Scientist: The target is a 3-hydroxymyristoyl/3-hydroxydecanoyl-(acyl carrier protein) dehydratase from Erwiniaceae: MPGLSEELSHFVVSPPQLICHEGEPDNMRCCFIFTADFSGFHGHFPGNPVLPGIVQIMLARYTAAAGKRARLIGVRRCKFLHSIKPGDTVSVDVKPGRHTGEYQAAIACNHIPCTRIVFELEHTGAWQ

The starting binder is a nanobody: QVQLQESGGGLVQPGGSLRLSCAASGSTFGIHHMGWYRQDPGKGRELVALIVNNGKKIYAGSVKGRFTISRDNAKNTVYLEMSSLKPEDTAVYYCNAVLLTGTGLYIHFWGQGTQVTVSS

Where do they meet?

Colleague: The site runs from the target's helical S9, H10 and F11 through loop residues V12 to S14, across R29, C31, I33 and D37, to G87, T89 and H111. All three nanobody CDRs take part, along with some framework. Numbering is sequential along each chain, with no antibody scheme. Every structure and binding outcome here is a prediction from a model, not a measurement.

Scientist: Our template, the best design so far, is the starting nanobody. The first trial is L50W in CDR2, where leucine rests against the target's I33.

Colleague: That is a large predicted loss, with no reliable pose. Tryptophan's double ring is probably too bulky for the space beside the target's I33.

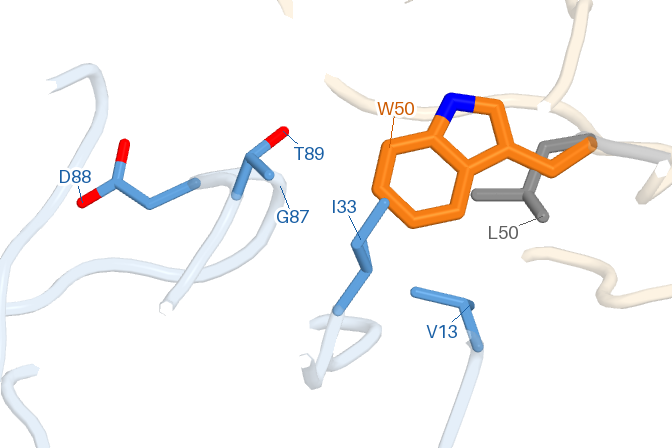
L50W laid onto the template's pose near the target's I33, V13 and G87, with the old side chain gray, the new one orange and target residues blue. Dashes in these pictures mark polar contacts in a single prediction; some don't hold up in repeat predictions, and the text doesn't count them.

Scientist: What about G104P+I107K in CDR3? The glycine's backbone hydrogen-bonds to the target's R29, and the isoleucine has no lasting contact.

Colleague: The pair is predicted to weaken binding greatly, and its placement is uncertain. Proline restricts the backbone and lysine adds a charge, so either could disturb the loop.

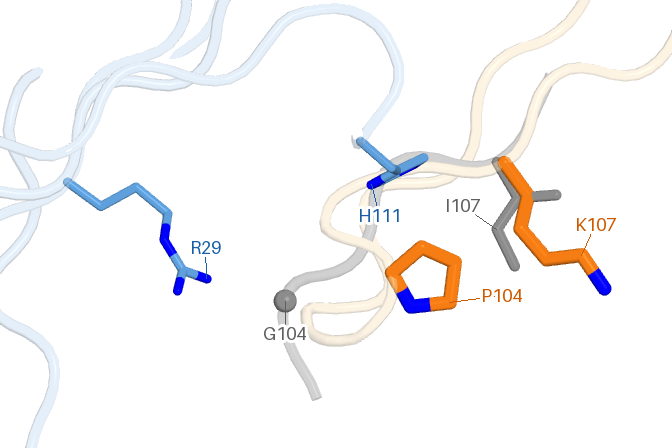
G104P+I107K laid onto the template's pose, with the target's R29 and H111.

Scientist: In CDR2, I58 lies against the target's F11. How does I58Q fare?

Colleague: It gives a predicted loss. Glutamine still reaches the target's F11, but its polar amide is probably a poorer partner for an aromatic ring.

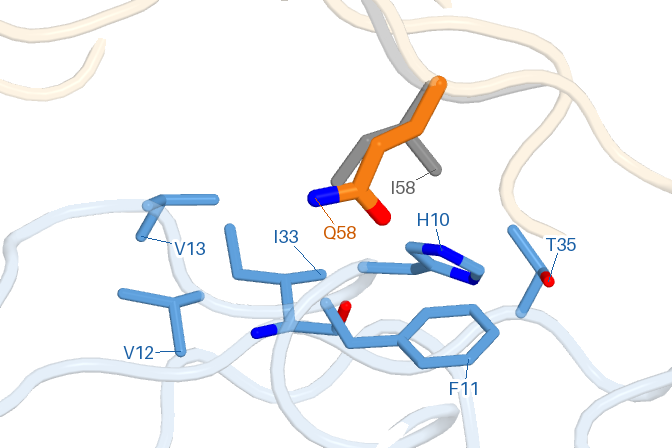
I58Q beside the target's F11, V13 and I33.

Scientist: And I58G+Y59R? Besides that isoleucine, it replaces a tyrosine that grazes the target's T35 and D37.

Colleague: Predicted binding falls steeply, and no convincing pose emerges. Glycine leaves no side chain to cover the target's F11, though the arginine could share the blame.

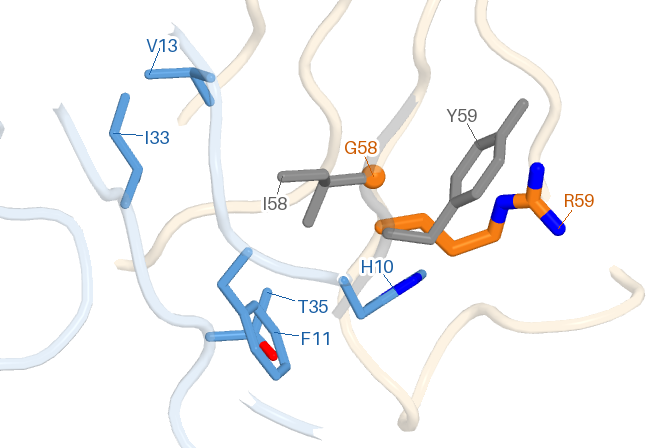
I58G+Y59R laid onto the template's pose, near the target's F11 and T35.

Scientist: Suppose the residue facing the target's F11 changes by just one carbon, with I58V.

Colleague: The predicted loss is large, and the pose is unreliable. Since the longer glutamine does less harm, reach may matter here as well as hydrophobicity.

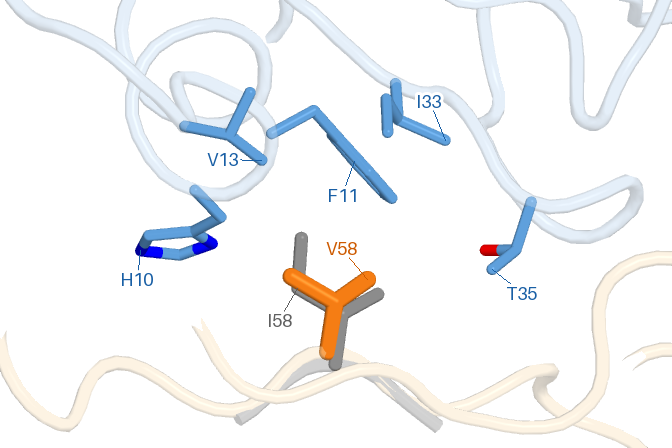
I58V with the target's F11, V13 and I33.

Scientist: Next is K56L+G104S. In CDR2, K56 hydrogen-bonds to the backbone of the target's S9, H10 and V12 and leans on H10. G104 has its backbone bond to the target's R29.

Colleague: This is predicted to impair binding severely, leaving no trustworthy pose. Lysine's ammonium group can donate to several backbone carbonyls, which leucine cannot do. That is a plausible cause, but the serine's effect isn't separated.

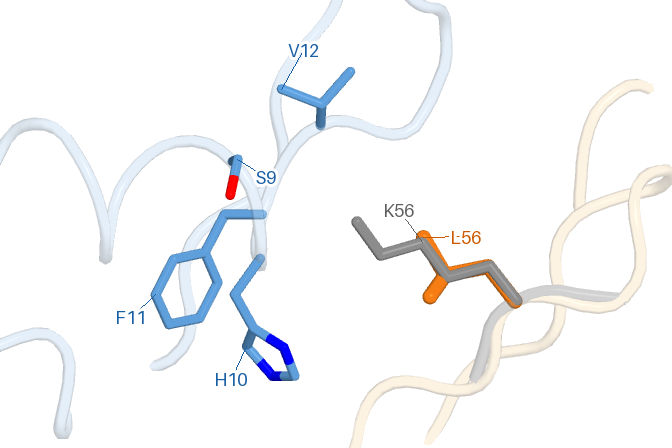
K56L laid onto the template's pose, by the target's S9, H10, F11 and V12.

Scientist: L50F+V52L+K56Y stays within CDR2. The old residues meet the target's I33, its V13 and that backbone stretch, respectively.

Colleague: The result is a large predicted loss without a dependable pose. Three bigger side chains may crowd the interface, and tyrosine cannot reproduce lysine's set of hydrogen bonds.

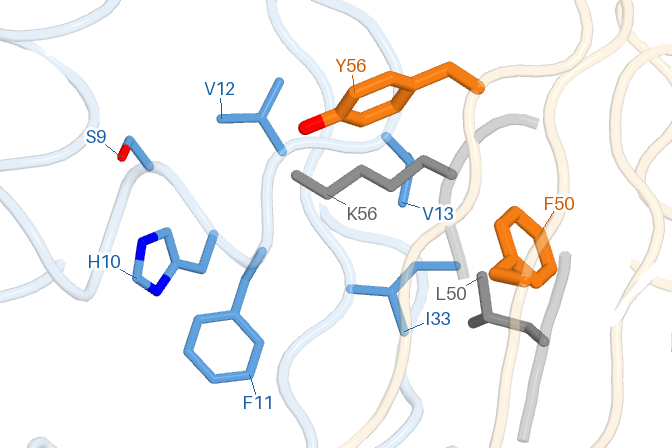
K56Y and L50F with the target's S9 to V13 and I33.

Scientist: What does G104Y+L105N do in CDR3? The glycine bonds to the target's R29, and the leucine sits against its H111.

Colleague: It is predicted to weaken binding. The new tyrosine lies against the target's R29 and D93, and the asparagine hydrogen-bonds to its H111. The binder's T103 now makes a backbone bond to the target's R29. These contacts look reasonable and don't explain the loss.

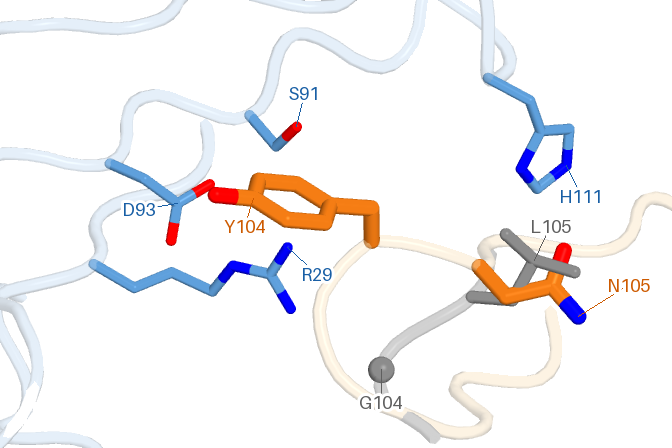
G104Y+L105N near the target's R29, D93 and H111, with the old binder laid onto the new pose.

Scientist: In CDR1, H32 touches the target's V13 and S14 and hydrogen-bonds to the V13 backbone. What happens with H32F?

Colleague: A large predicted loss follows. The phenylalanine keeps no stable contact, and the binder's neighboring H33 loses its hold on the target's I33. The larger rigid ring may fit poorly and shift the loop.

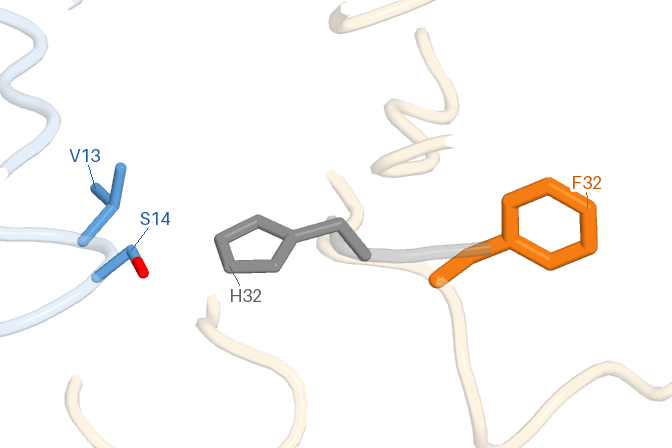
H32F beside the target's V13 and S14.

Scientist: Now take Y59L+H108T. The CDR2 tyrosine only skims the target's T35 and D37, while the CDR3 histidine hydrogen-bonds to its T89.

Colleague: That is a predicted gain, so it becomes the template. The leucine just brushes the target's T35, and the threonine its N110. The bond to the target's T89 goes, as do the binder's H32 hydrogen bond and the packing of its K56 on the target's H10. The contacts don't account for the gain, and neither replacement can be credited alone.

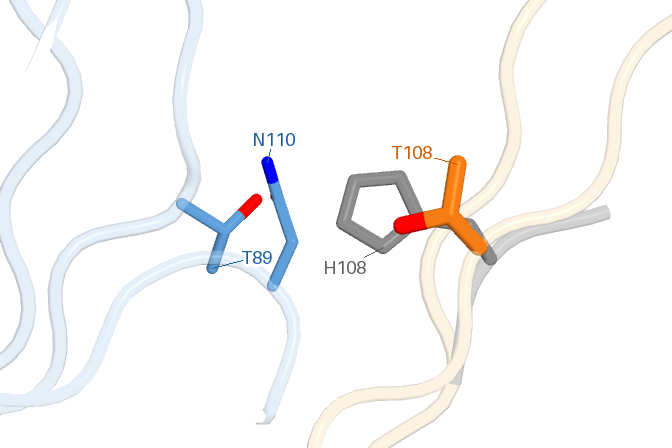
H108T with the target's T89 and N110.

Scientist: On this template, L105 hardly meets the target's H111, and I107 still has no regular partner. How about L105F+I107M in CDR3?

Colleague: The two are predicted to impair binding. Phenylalanine settles against the target's H111 and methionine grazes it, so added contact is evidently not enough. The cause is unclear.

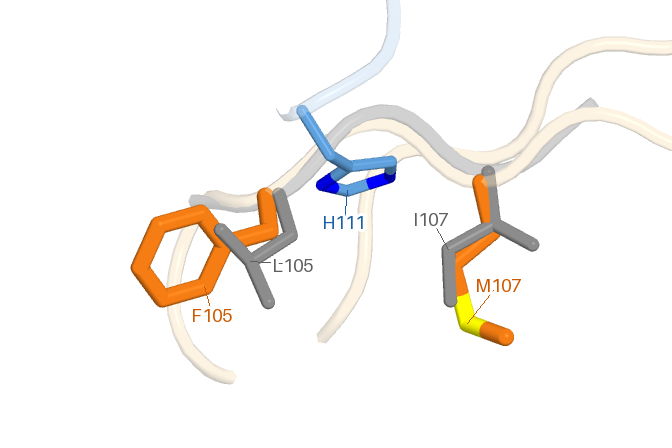
L105F+I107M beside the target's H111.

Scientist: Then comes L50F+L59G+T108N. L50 rests on the target's I33, while L59 and T108 lightly touch its T35 and N110.

Colleague: Predicted binding drops sharply, and the model finds no firm placement. Aromatic bulk at binder position 50 is again a suspect, although glycine could also loosen the strand at 59.

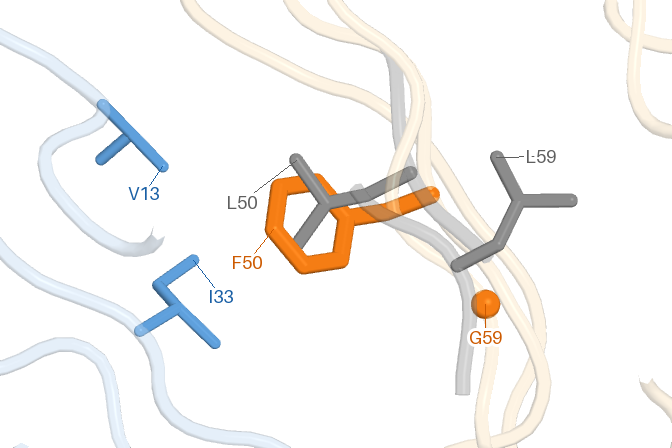
L50F and L59G, shown with the target's V13 and I33.

Scientist: Consider H33F+L100D+L105P. In CDR1, H33 contacts the target's I33. In CDR3, L100 and L105 only skim its R29 and H111.

Colleague: Together they are predicted to strengthen binding, and all three enter the template. Phenylalanine spans the target's V13 and I33, proline rests on its H111, and aspartate has no consistent contact. The binder's H32 regains its hydrogen bond and shifts its packing from the target's V13 to S14. The binder's Y106 trades the target's T89 for R29, and its A60 leaves the target's T35. Better cover of the hydrophobic patch and a stiffer CDR3 could both help, but their shares are unknown.

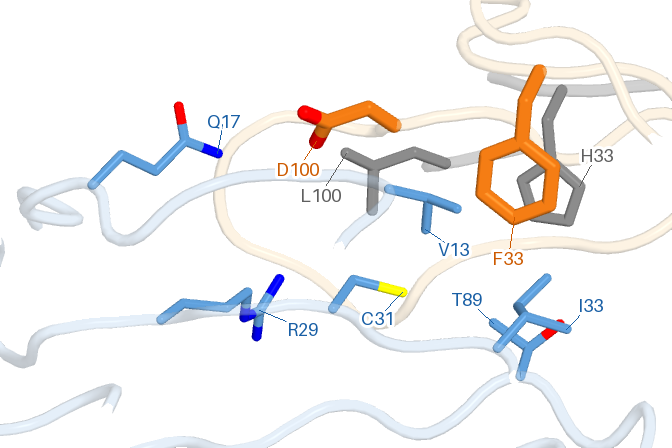
H33F and L100D with the target's V13, R29 and I33.

Scientist: What does L50F do alone on this template, where the leucine still meets the target's I33?

Colleague: It is predicted to weaken binding greatly, with no credible pose. Phenylalanine and tryptophan each do this unaided, which suggests too little room for an aromatic ring.

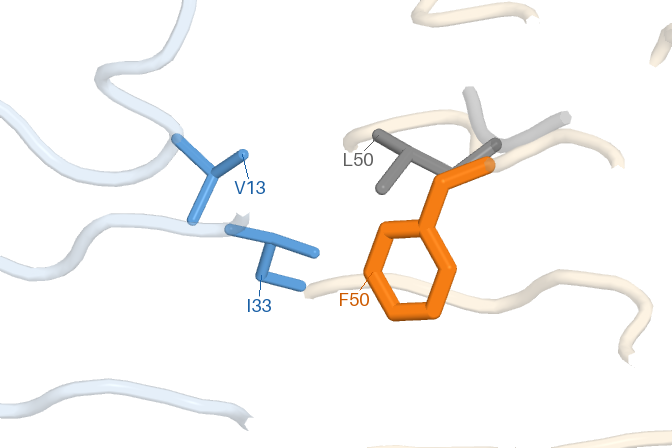
L50F near the target's V13 and I33.

Scientist: How about V52Y+I58S+V98H? In CDR2, V52 and I58 cover the target's V13 and F11. In CDR3, V98 grazes its T89.

Colleague: The trial brings a large predicted loss and an unresolved pose. Serine shortens position 58, as the unfavorable valine does, while tyrosine and histidine may crowd their neighbors. Any of them could contribute.

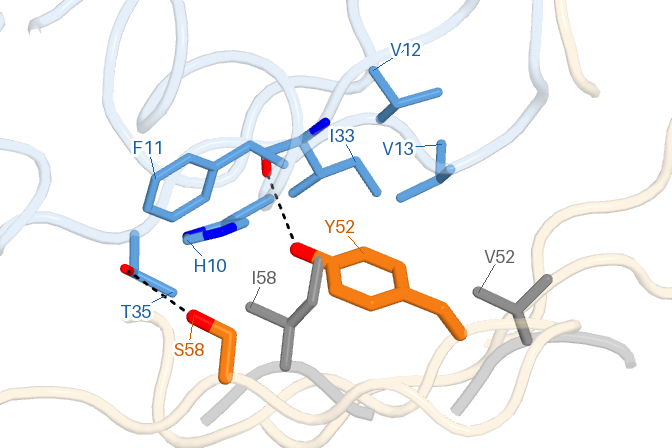
I58S and V52Y with the target's F11, V13 and I33.

Scientist: And H32L in CDR1? The histidine currently bonds to the backbone of the target's V13 and lies against its S14.

Colleague: It is predicted to improve binding and is carried forward. Leucine gives up the hydrogen bond but nestles against both the target's V13 and S14, and the binder's K56 again leans on the target's H10. A flexible aliphatic chain may fit where phenylalanine does not, though those two trials use different templates.

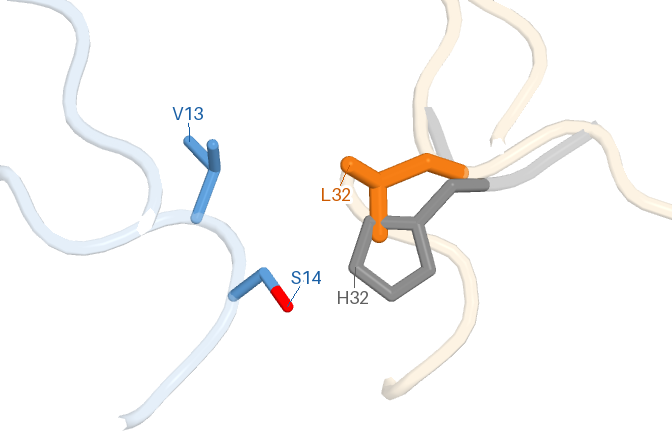
H32L beside the target's V13 and S14.

Scientist: Which design is best overall?

Colleague: The one carrying H32L+H33F+Y59L+L100D+L105P+H108T. It shows a large predicted gain over the start, and its modelled interface is confident.

Its sequence is: QVQLQESGGGLVQPGGSLRLSCAASGSTFGILFMGWYRQDPGKGRELVALIVNNGKKILAGSVKGRFTISRDNAKNTVYLEMSSLKPEDTAVYYCNAVLDTGTGPYITFWGQGTQVTVSS

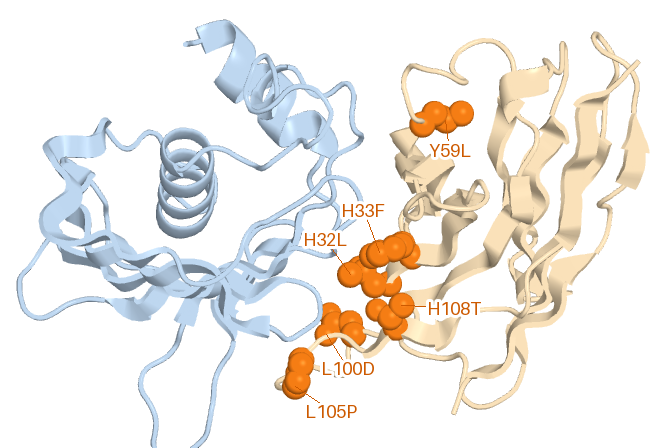
The final complex, with the target pale blue, the binder pale orange and the side chains that differ from the start as orange spheres.

Scientist: So what does this target want from a binder?

Colleague: The predictions favor closely fitted hydrophobic cover of the target's F11, V13 and I33. On the binder, that means leucine at 32 and 50 and isoleucine at 58, each supported by single replacements. Valine at 52 and phenylalanine at 33 complete the patch, though those positions change only in combinations.

Around it, the favored design keeps K56 bonded to the backbone of the target's S9, H10 and V12. The binder's framework Y37 and G61 bond to the target's G87 and D37. In CDR3, G104 holds the target's R29 through its backbone, P105 meets its H111, and Y106 lies across its R29, C31, T89 and S91 while bonding to its H111.

The predictions argue against aromatic rings at binder position 50, phenylalanine at 32, and shorter or polar residues at 58. They also disfavor every combination tried that replaces the binder's K56, V52 or G104. Fit appears to matter more than added contacts, and a hydrogen bond can be worth giving up.